# A nanobody against ribosomal protein uL24

Protein uL24 is a component of the large subunit of the bacterial ribosome. The site studied here lay across several of its strands and the adjoining loops, including the stretch near its C-terminus.

Target sequence: MGMRIKKDDTVKVISGEYKGKIGKVLKTLPKEGKVIIEGVNFTKRHQRPTNQYREGGIIEREAPIYACKVMVVCPNCDKPTRVGHKKLESGEKVRVCKKCGEIIDKV

Starting nanobody: QVQLQESGGGLVQAGGSLRLSCKASGILSDFSFVTWYRQAPGKERELVALILSSGDSNTVDSVKGRFTISRDNVQNTVYLEMNNLKPEDTAVYYCNAKLRSSRENYWGQGTQVTVSS

Residues are numbered sequentially along each chain, without an antibody numbering scheme. All structures and changes in binding were computed by a model, and none was measured. Each variant was made from the working design, initially the starting nanobody, and its mutations were kept only if predicted binding improved.

## The loops over target Ile22 and Pro75

The first variant combined S32Y, S53V, N58M and T59V. In CDR1, Ser32 had rested on target Pro75; in CDR2, Ser53, Asn58 and the Thr59 backbone had hydrogen-bonded to target Asp78, the Ile22 backbone and Lys21, respectively. As modeled, the combination appeared to impair binding severely. No reliable pose emerged. Added bulk and lost polar groups may both have contributed.

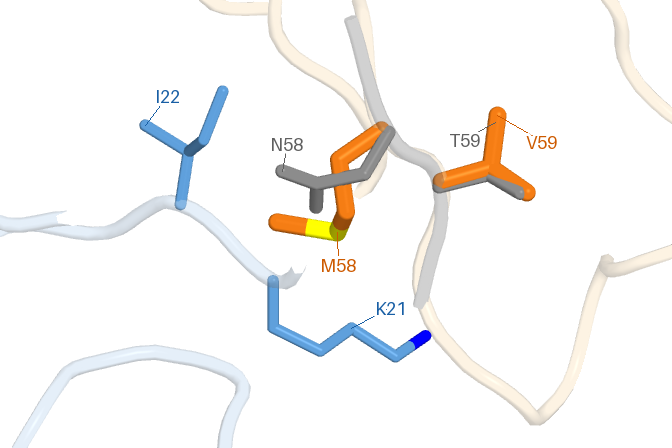
N58M and T59V overlaid on the earlier pose, with old side chains gray, new ones orange and target Lys21 and Ile22 blue. In every panel, a dashed line is a polar contact in that particular model; the description keeps to bonds found in a majority of the models.

S32K, F33Q, D56P and R103K came next. Besides Ser32, these replaced Phe33, which lay on target Thr10; Asp56, salt-bridged to target Lys12; and CDR3's Arg103, which lay against target Pro75 and Lys106 and bonded to the Ile103 backbone. Predicted binding deteriorated sharply versus the working design. The nanobody could not be placed with confidence, leaving the cause unresolved.

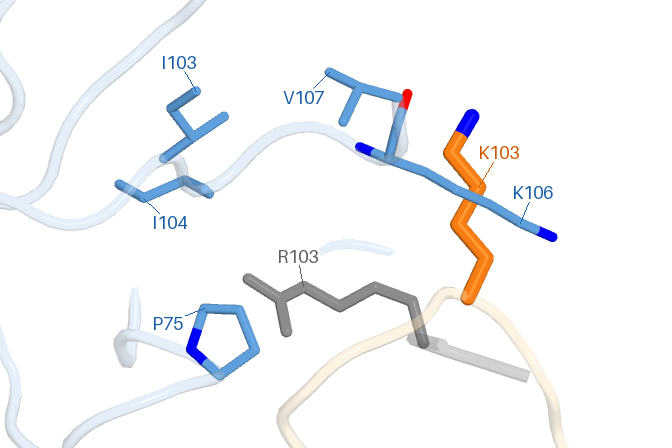
R103K overlaid on the earlier pose, near target Pro75, Ile103 and Lys106.

S54N altered a CDR2 serine that grazed target Asp78, while E104D shortened a CDR3 glutamate paired with target Lys106. Per the model, they probably left affinity about the same, and neither was kept. Asn54 bonded to the target's Asp78 backbone, and Asp104 retained the salt bridge with less packing, suggesting that either acid could serve.

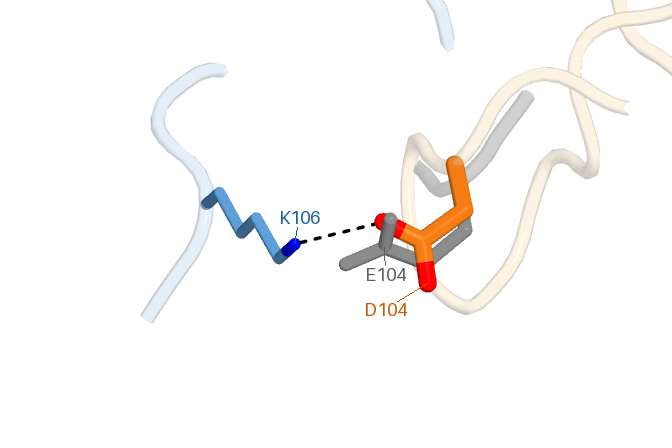
E104D beside target Lys106.

L50R replaced a CDR2 leucine lying on target Ile22, and R103S removed the arginine against target Pro75 and Lys106. The modeled pair appeared to weaken binding greatly. Arg50 formed a salt bridge with target Glu38, but Ser103 only brushed target Asp8, and binder Arg100 lost its hold on target Asn76. The new charge pair apparently could not offset a loosened CDR3.

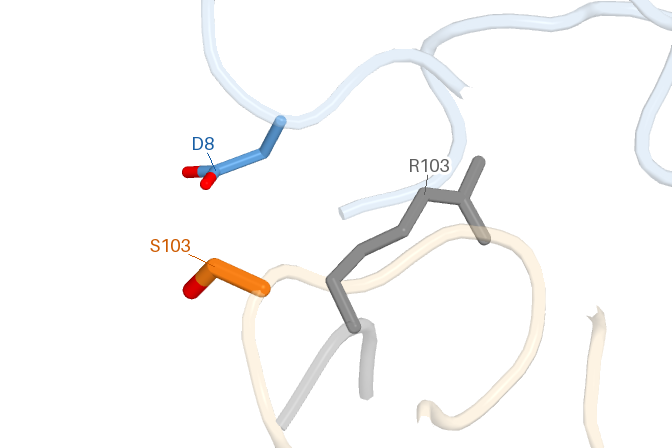
R103S near target Asp8, with the old binder overlaid on the new pose.

S53F and N58D changed the CDR2 residues bonded to target Asp78 and Ile22, and R100G and R103I replaced both CDR3 arginines. Arg100 had bonded to the target backbone at Pro75 and Asn76 and paired with Asp78. Computed binding fell far below that of the working design. With no dependable pose, loss of the arginines was a plausible but unproven cause.

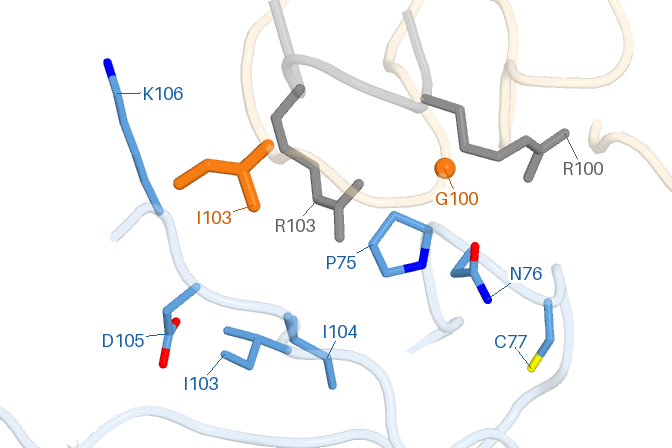
R103I and R100G near target Pro75, Asn76 and Lys106.

F33Y, S57R, S102P and R103Y followed. Phe33 had contacted target Thr10 and Arg103 target Pro75, Ile103 and Lys106, whereas Ser57 and Ser102 had only skimmed target Ile22 and Lys106. The model indicated that affinity was probably much lower. Tyr33 additionally reached target Lys24, and Tyr103 preserved the packing and bonded to the target's Ile104 backbone. Yet Arg100 again lost target Asn76, so the tyrosine or proline may have displaced CDR3.

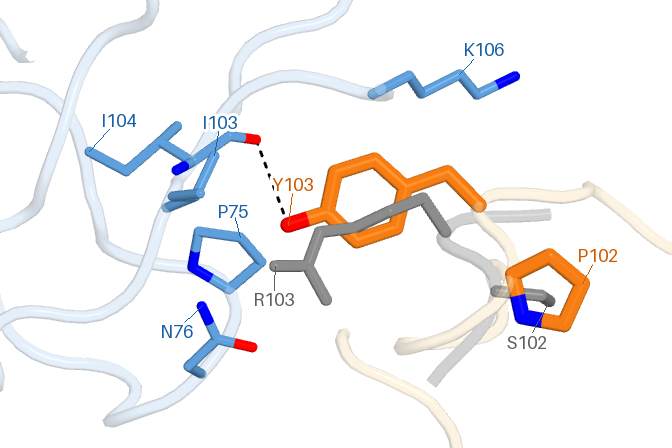
R103Y and S102P near target Pro75, Ile104 and Lys106.

## CDR2 and CDR3 around target Asp78

S53G, S54N and L99D were made together. Ser53 had hydrogen-bonded to target Asp78, Ser54 had scarcely reached it, and Leu99 in CDR3 had no lasting contact. When modeled, this set appeared to enhance binding, and it became the working design. Asn54 now nestled against target Asp78, with hydrogen bonds involving the backbone of each, and binder Leu52 reached target Val73, although Thr59 lost its bond to target Lys21. Since S54N had brought no gain alongside E104D, the flexible glycine may have helped it settle; a contribution from Asp99 could not be excluded.

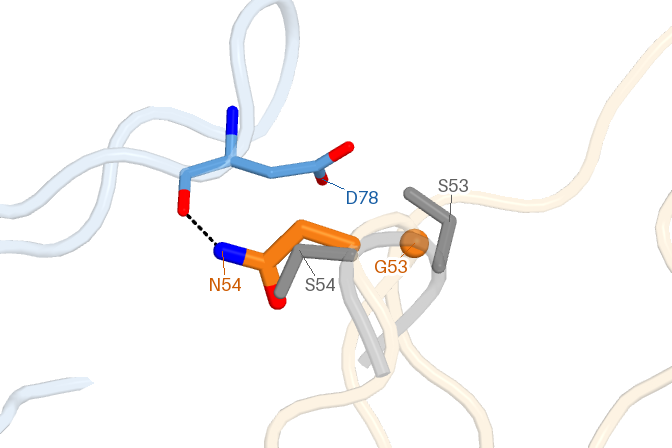
S54N and S53G beside target Asp78.

S32T, R103P and N105P changed the serine and arginine lying on target Pro75, plus a CDR3 asparagine without a steady partner. Predicted binding deteriorated greatly against the new working design. Thr32 kept its contact, but neither proline engaged the target, and Arg100 released target Asn76. Proline restricts the backbone and cannot donate a hydrogen bond, which probably suited this loop poorly.

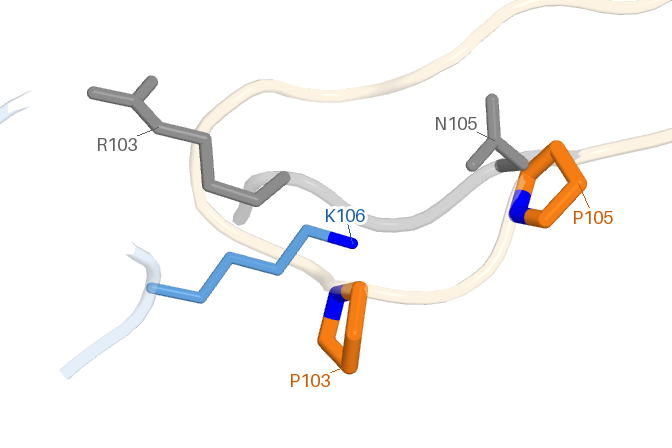
R103P and N105P near target Lys106, with the old binder overlaid on the new pose.

N54H and R100V replaced the asparagine and arginine that held target Asp78. Per the model, they probably lowered affinity by a wide margin. His54 retained packing and the bond from its own backbone, while Val100 hardly reached target Pro75 and Asn76. The larger structural loss was thus at position 100, where valine offered neither charge nor side-chain donors.

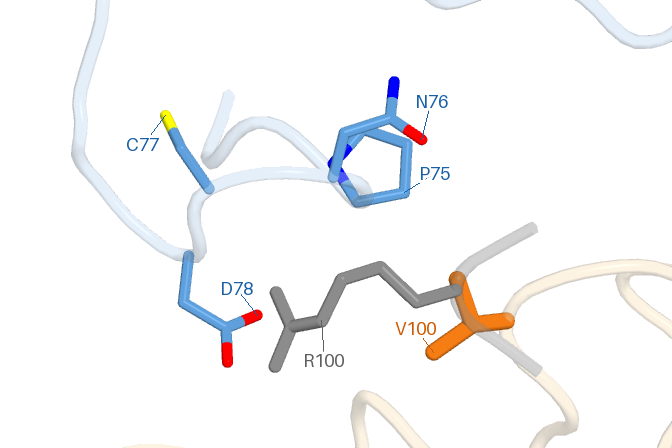
R100V near target Pro75, Asn76 and Asp78.

S32Y, R100Y and E104Q altered the serine on target Pro75 and the residues salt-bridged to target Asp78 and Lys106. The modeled variant appeared to bind far more weakly. Tyr100 lay against target Pro75 and Asn76 without the arginine's polar bonds, and Tyr32 and Gln104 found no stable partners. Packing seemed a poor substitute for complementary charge.

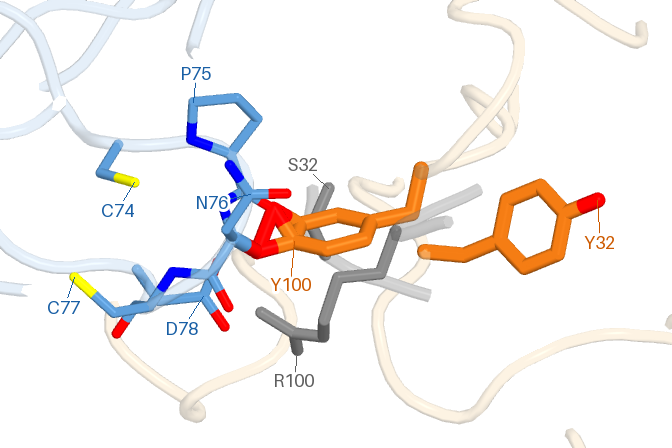
R100Y and S32Y near target Pro75, Asn76 and Asp78.

F33P, L52I, D56L and R100L touched all the CDRs. Phe33 had met target Thr10, Leu52 target Ile22 and Val73, Asp56 target Lys12, and Arg100 the target's Asp78 loop. Computed binding declined versus the working design. Ile52 and Leu56 contacted target Ile22, and Leu100 target Pro75, but the salt bridges at 56 and 100 were gone. New hydrogen bonds from binder Ser32 and Lys98 apparently did not compensate.

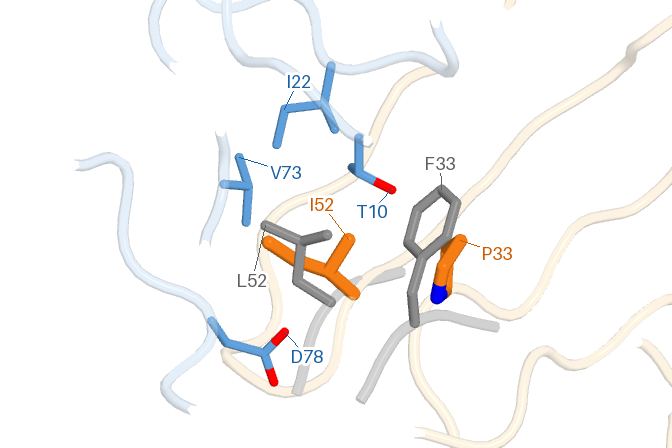
L52I and F33P near target Thr10, Ile22 and Val73.

N54L, N58Y, R103G and E104H replaced residues bonded to target Asp78, Ile22, Ile103 and Lys106, respectively. According to the model, affinity probably dropped steeply. No trustworthy arrangement of the complex was found, perhaps because polar attachments in CDR2 and CDR3 had been disturbed at once.

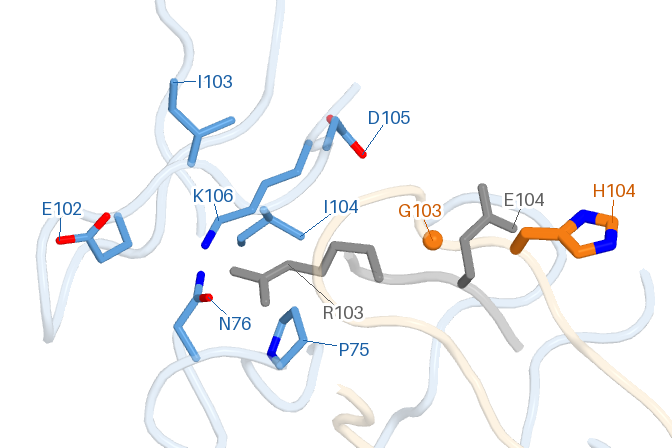
R103G and E104H near target Pro75, Ile103 and Lys106.

G53N and N54L were confined to CDR2, where Gly53 had brushed target Asp78 and Asn54 had gripped it. In the model, the pair appeared to impair binding. Asn53 gained a hydrogen bond to that aspartate, but Leu54 merely leaned on it. Bonding from position 54, perhaps permitted by glycine at 53, seemed preferable to bonding from 53 itself.

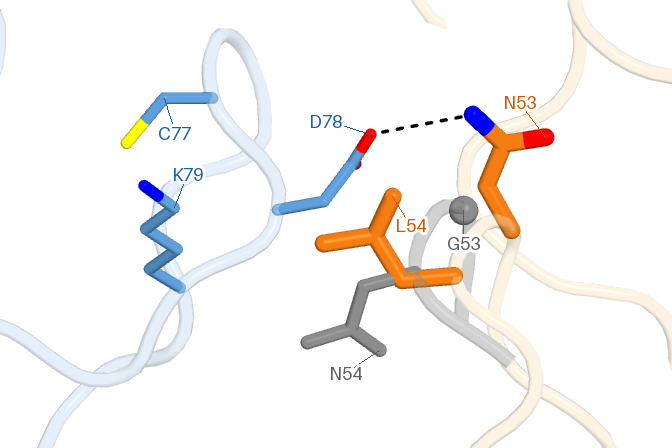
N54L and G53N beside target Cys77, Asp78 and Lys79.

R100T and E104L removed the CDR3 charges paired with target Asp78 and Lys106. Predicted binding was far poorer than in the working design. Thr100 only skimmed target Pro75 and Asn76, and Leu104 made no persistent contact. The lost salt bridges and backbone bonds were the likely cause, though the mutations' shares could not be separated.

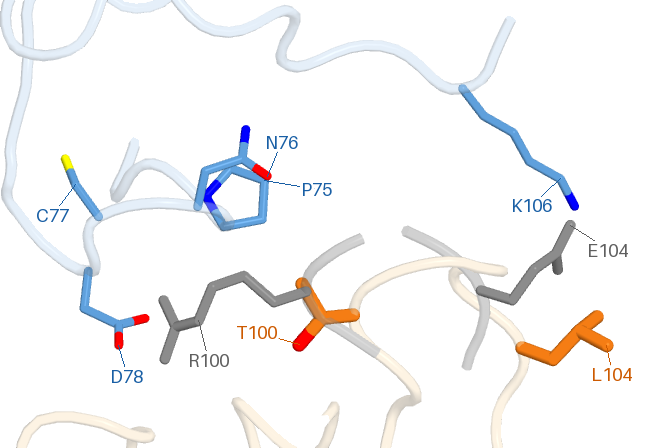
R100T and E104L near target Pro75, Asp78 and Lys106.

## The target's Thr10 strand and C-terminal stretch

F33V reduced the side chain on target Thr10, and D56E lengthened the acid paired with target Lys12. Per the model, they probably boosted affinity, and both entered the working design. Val33 made only glancing contact, while Glu56 kept the salt bridge and also lay against target Ile22. Binder Lys98 gained a bond to the target's Asp8 backbone. Glutamate's extra methylene may have allowed packing and charge pairing together, but neither mutation was tested alone.

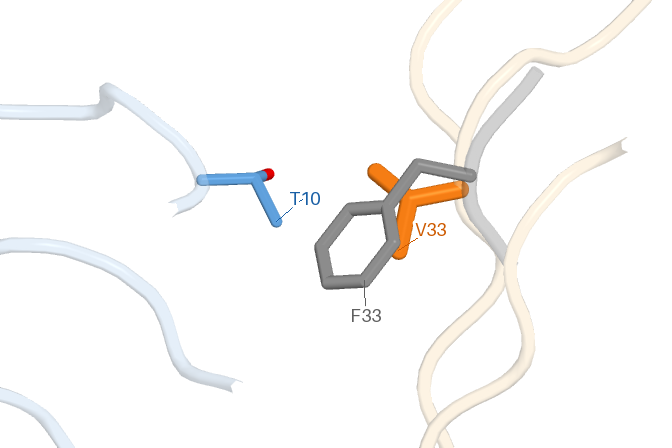
F33V beside target Thr10.

K98Y, S102T, R103G and E104A all fell in CDR3. Lys98 had formed a salt bridge and a backbone bond with target Asp8, and the others had bordered target Lys106, with Arg103 also bonding to the target backbone at Ile103 and Ile104. As modeled, these mutations appeared to weaken binding. The replacements made faint contact at most, suggesting that the lost charged side chains had helped secure the loop.

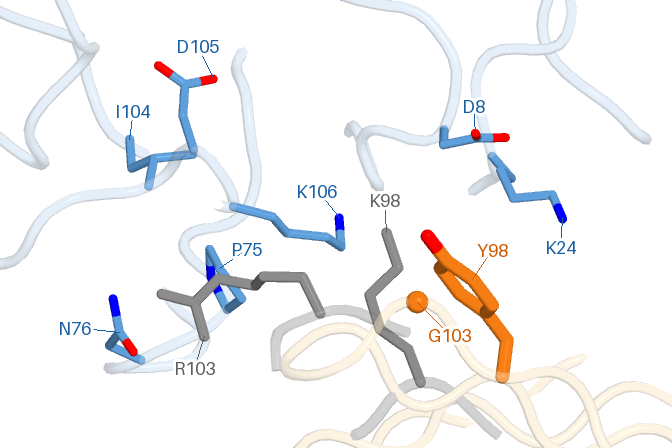
R103G and K98Y near target Asp8, Pro75 and Lys106.

V33T, L50F and R103I changed the valine near target Thr10, the leucine on target Ile22 and the arginine against target Pro75 and Lys106. Computed binding deteriorated drastically versus the working design. The pose was too uncertain to interpret, although isoleucine could not have supplied the arginine's hydrogen bonds, and phenylalanine may have crowded the interface.

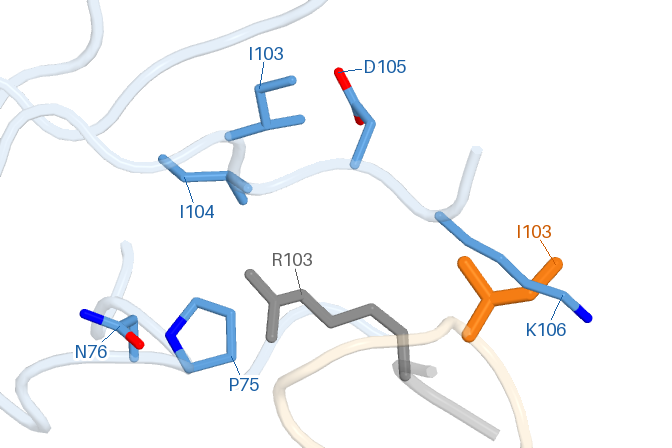
R103I overlaid on the earlier pose, near target Pro75, Ile103 and Lys106.

R100D reversed the charge facing target Asp78, while R103K conserved the charge of the residue bonded to the target's C-terminal backbone. The model suggested that affinity probably fell. Asp100 scarcely met the target, and Lys103 kept its packing without the hydrogen bonds, consistent with a role for arginine's guanidinium group. The contacts did not explain why the penalty was milder than in several variants with a neutral residue at 100.

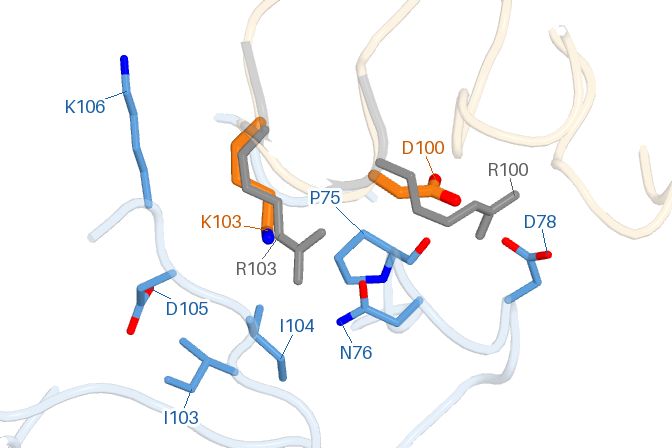
R103K and R100D near target Pro75, Asp78 and Lys106.

## CDR2 along target Lys21 and Ile22

V34I, S57T, N58D and E104D were combined. Val34 in CDR1 and Ser57 in CDR2 had no steady contacts, Asn58 had bonded to the target's Ile22 backbone, and Glu104 had paired with target Lys106. The modeled combination appeared to enhance binding, and all its mutations were kept. Asp58 preserved the backbone bond, lay against target Lys21 and Ile22, and added a salt bridge to that lysine, to which binder Thr59 also bonded again. Asp104 held its salt bridge, while Ile34 and Thr57 made little or no contact. The new charge pair was the most evident explanation, though it was not isolated; the earlier variant carrying N58D had also lacked both CDR3 arginines.

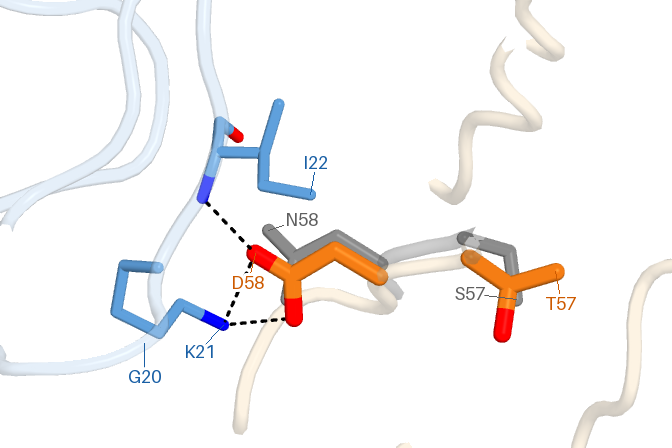
N58D and S57T beside target Gly20, Lys21 and Ile22.

## The interface as a whole

This last variant was the best overall, with far better predicted binding than the starting nanobody. It carried F33V, V34I, S53G, S54N, D56E, S57T, N58D, L99D and E104D.

Final sequence: QVQLQESGGGLVQAGGSLRLSCKASGILSDFSVITWYRQAPGKERELVALILGNGETDTVDSVKGRFTISRDNVQNTVYLEMNNLKPEDTAVYYCNAKDRSSRDNYWGQGTQVTVSS

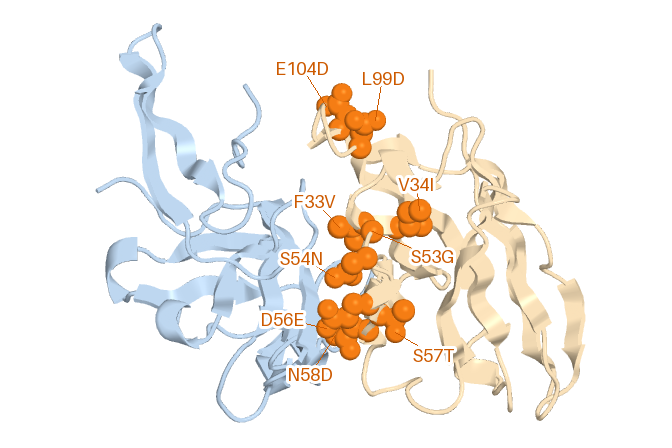
The final complex, with the target pale blue, the binder pale orange and side chains that differ from the start as orange spheres.

The predictions favored a small hydrophobic patch surrounded by matched charges and hydrogen bonds to the target backbone. Binder Leu50 and Leu52 covered target Ile22. Acidic side chains met the target's lysines: Glu56 at Lys12, Asp58 and Asp61 at Lys21, and either acid at position 104 at Lys106. Glycine at 53 with asparagine at 54 suited target Asp78, and valine sufficed at 33. In the framework, Tyr37 and Leu47 contacted target Glu38 and Glu44 paired with target Arg61, but these positions were never varied.

The most consistent preference was for arginine at binder positions 100 and 103, whose long, donor-rich side chains reached the target backbone around Pro75 and near the C-terminus. Every variant that replaced either was predicted to bind less well, although each also carried other mutations. The predictions argued against exchanging these arginines for small, hydrophobic or aromatic residues, or even for lysine at 103. Less directly, they disfavored prolines in CDR3, loss of the acid at 104, and trading the polar contacts of CDR2 for hydrophobic bulk.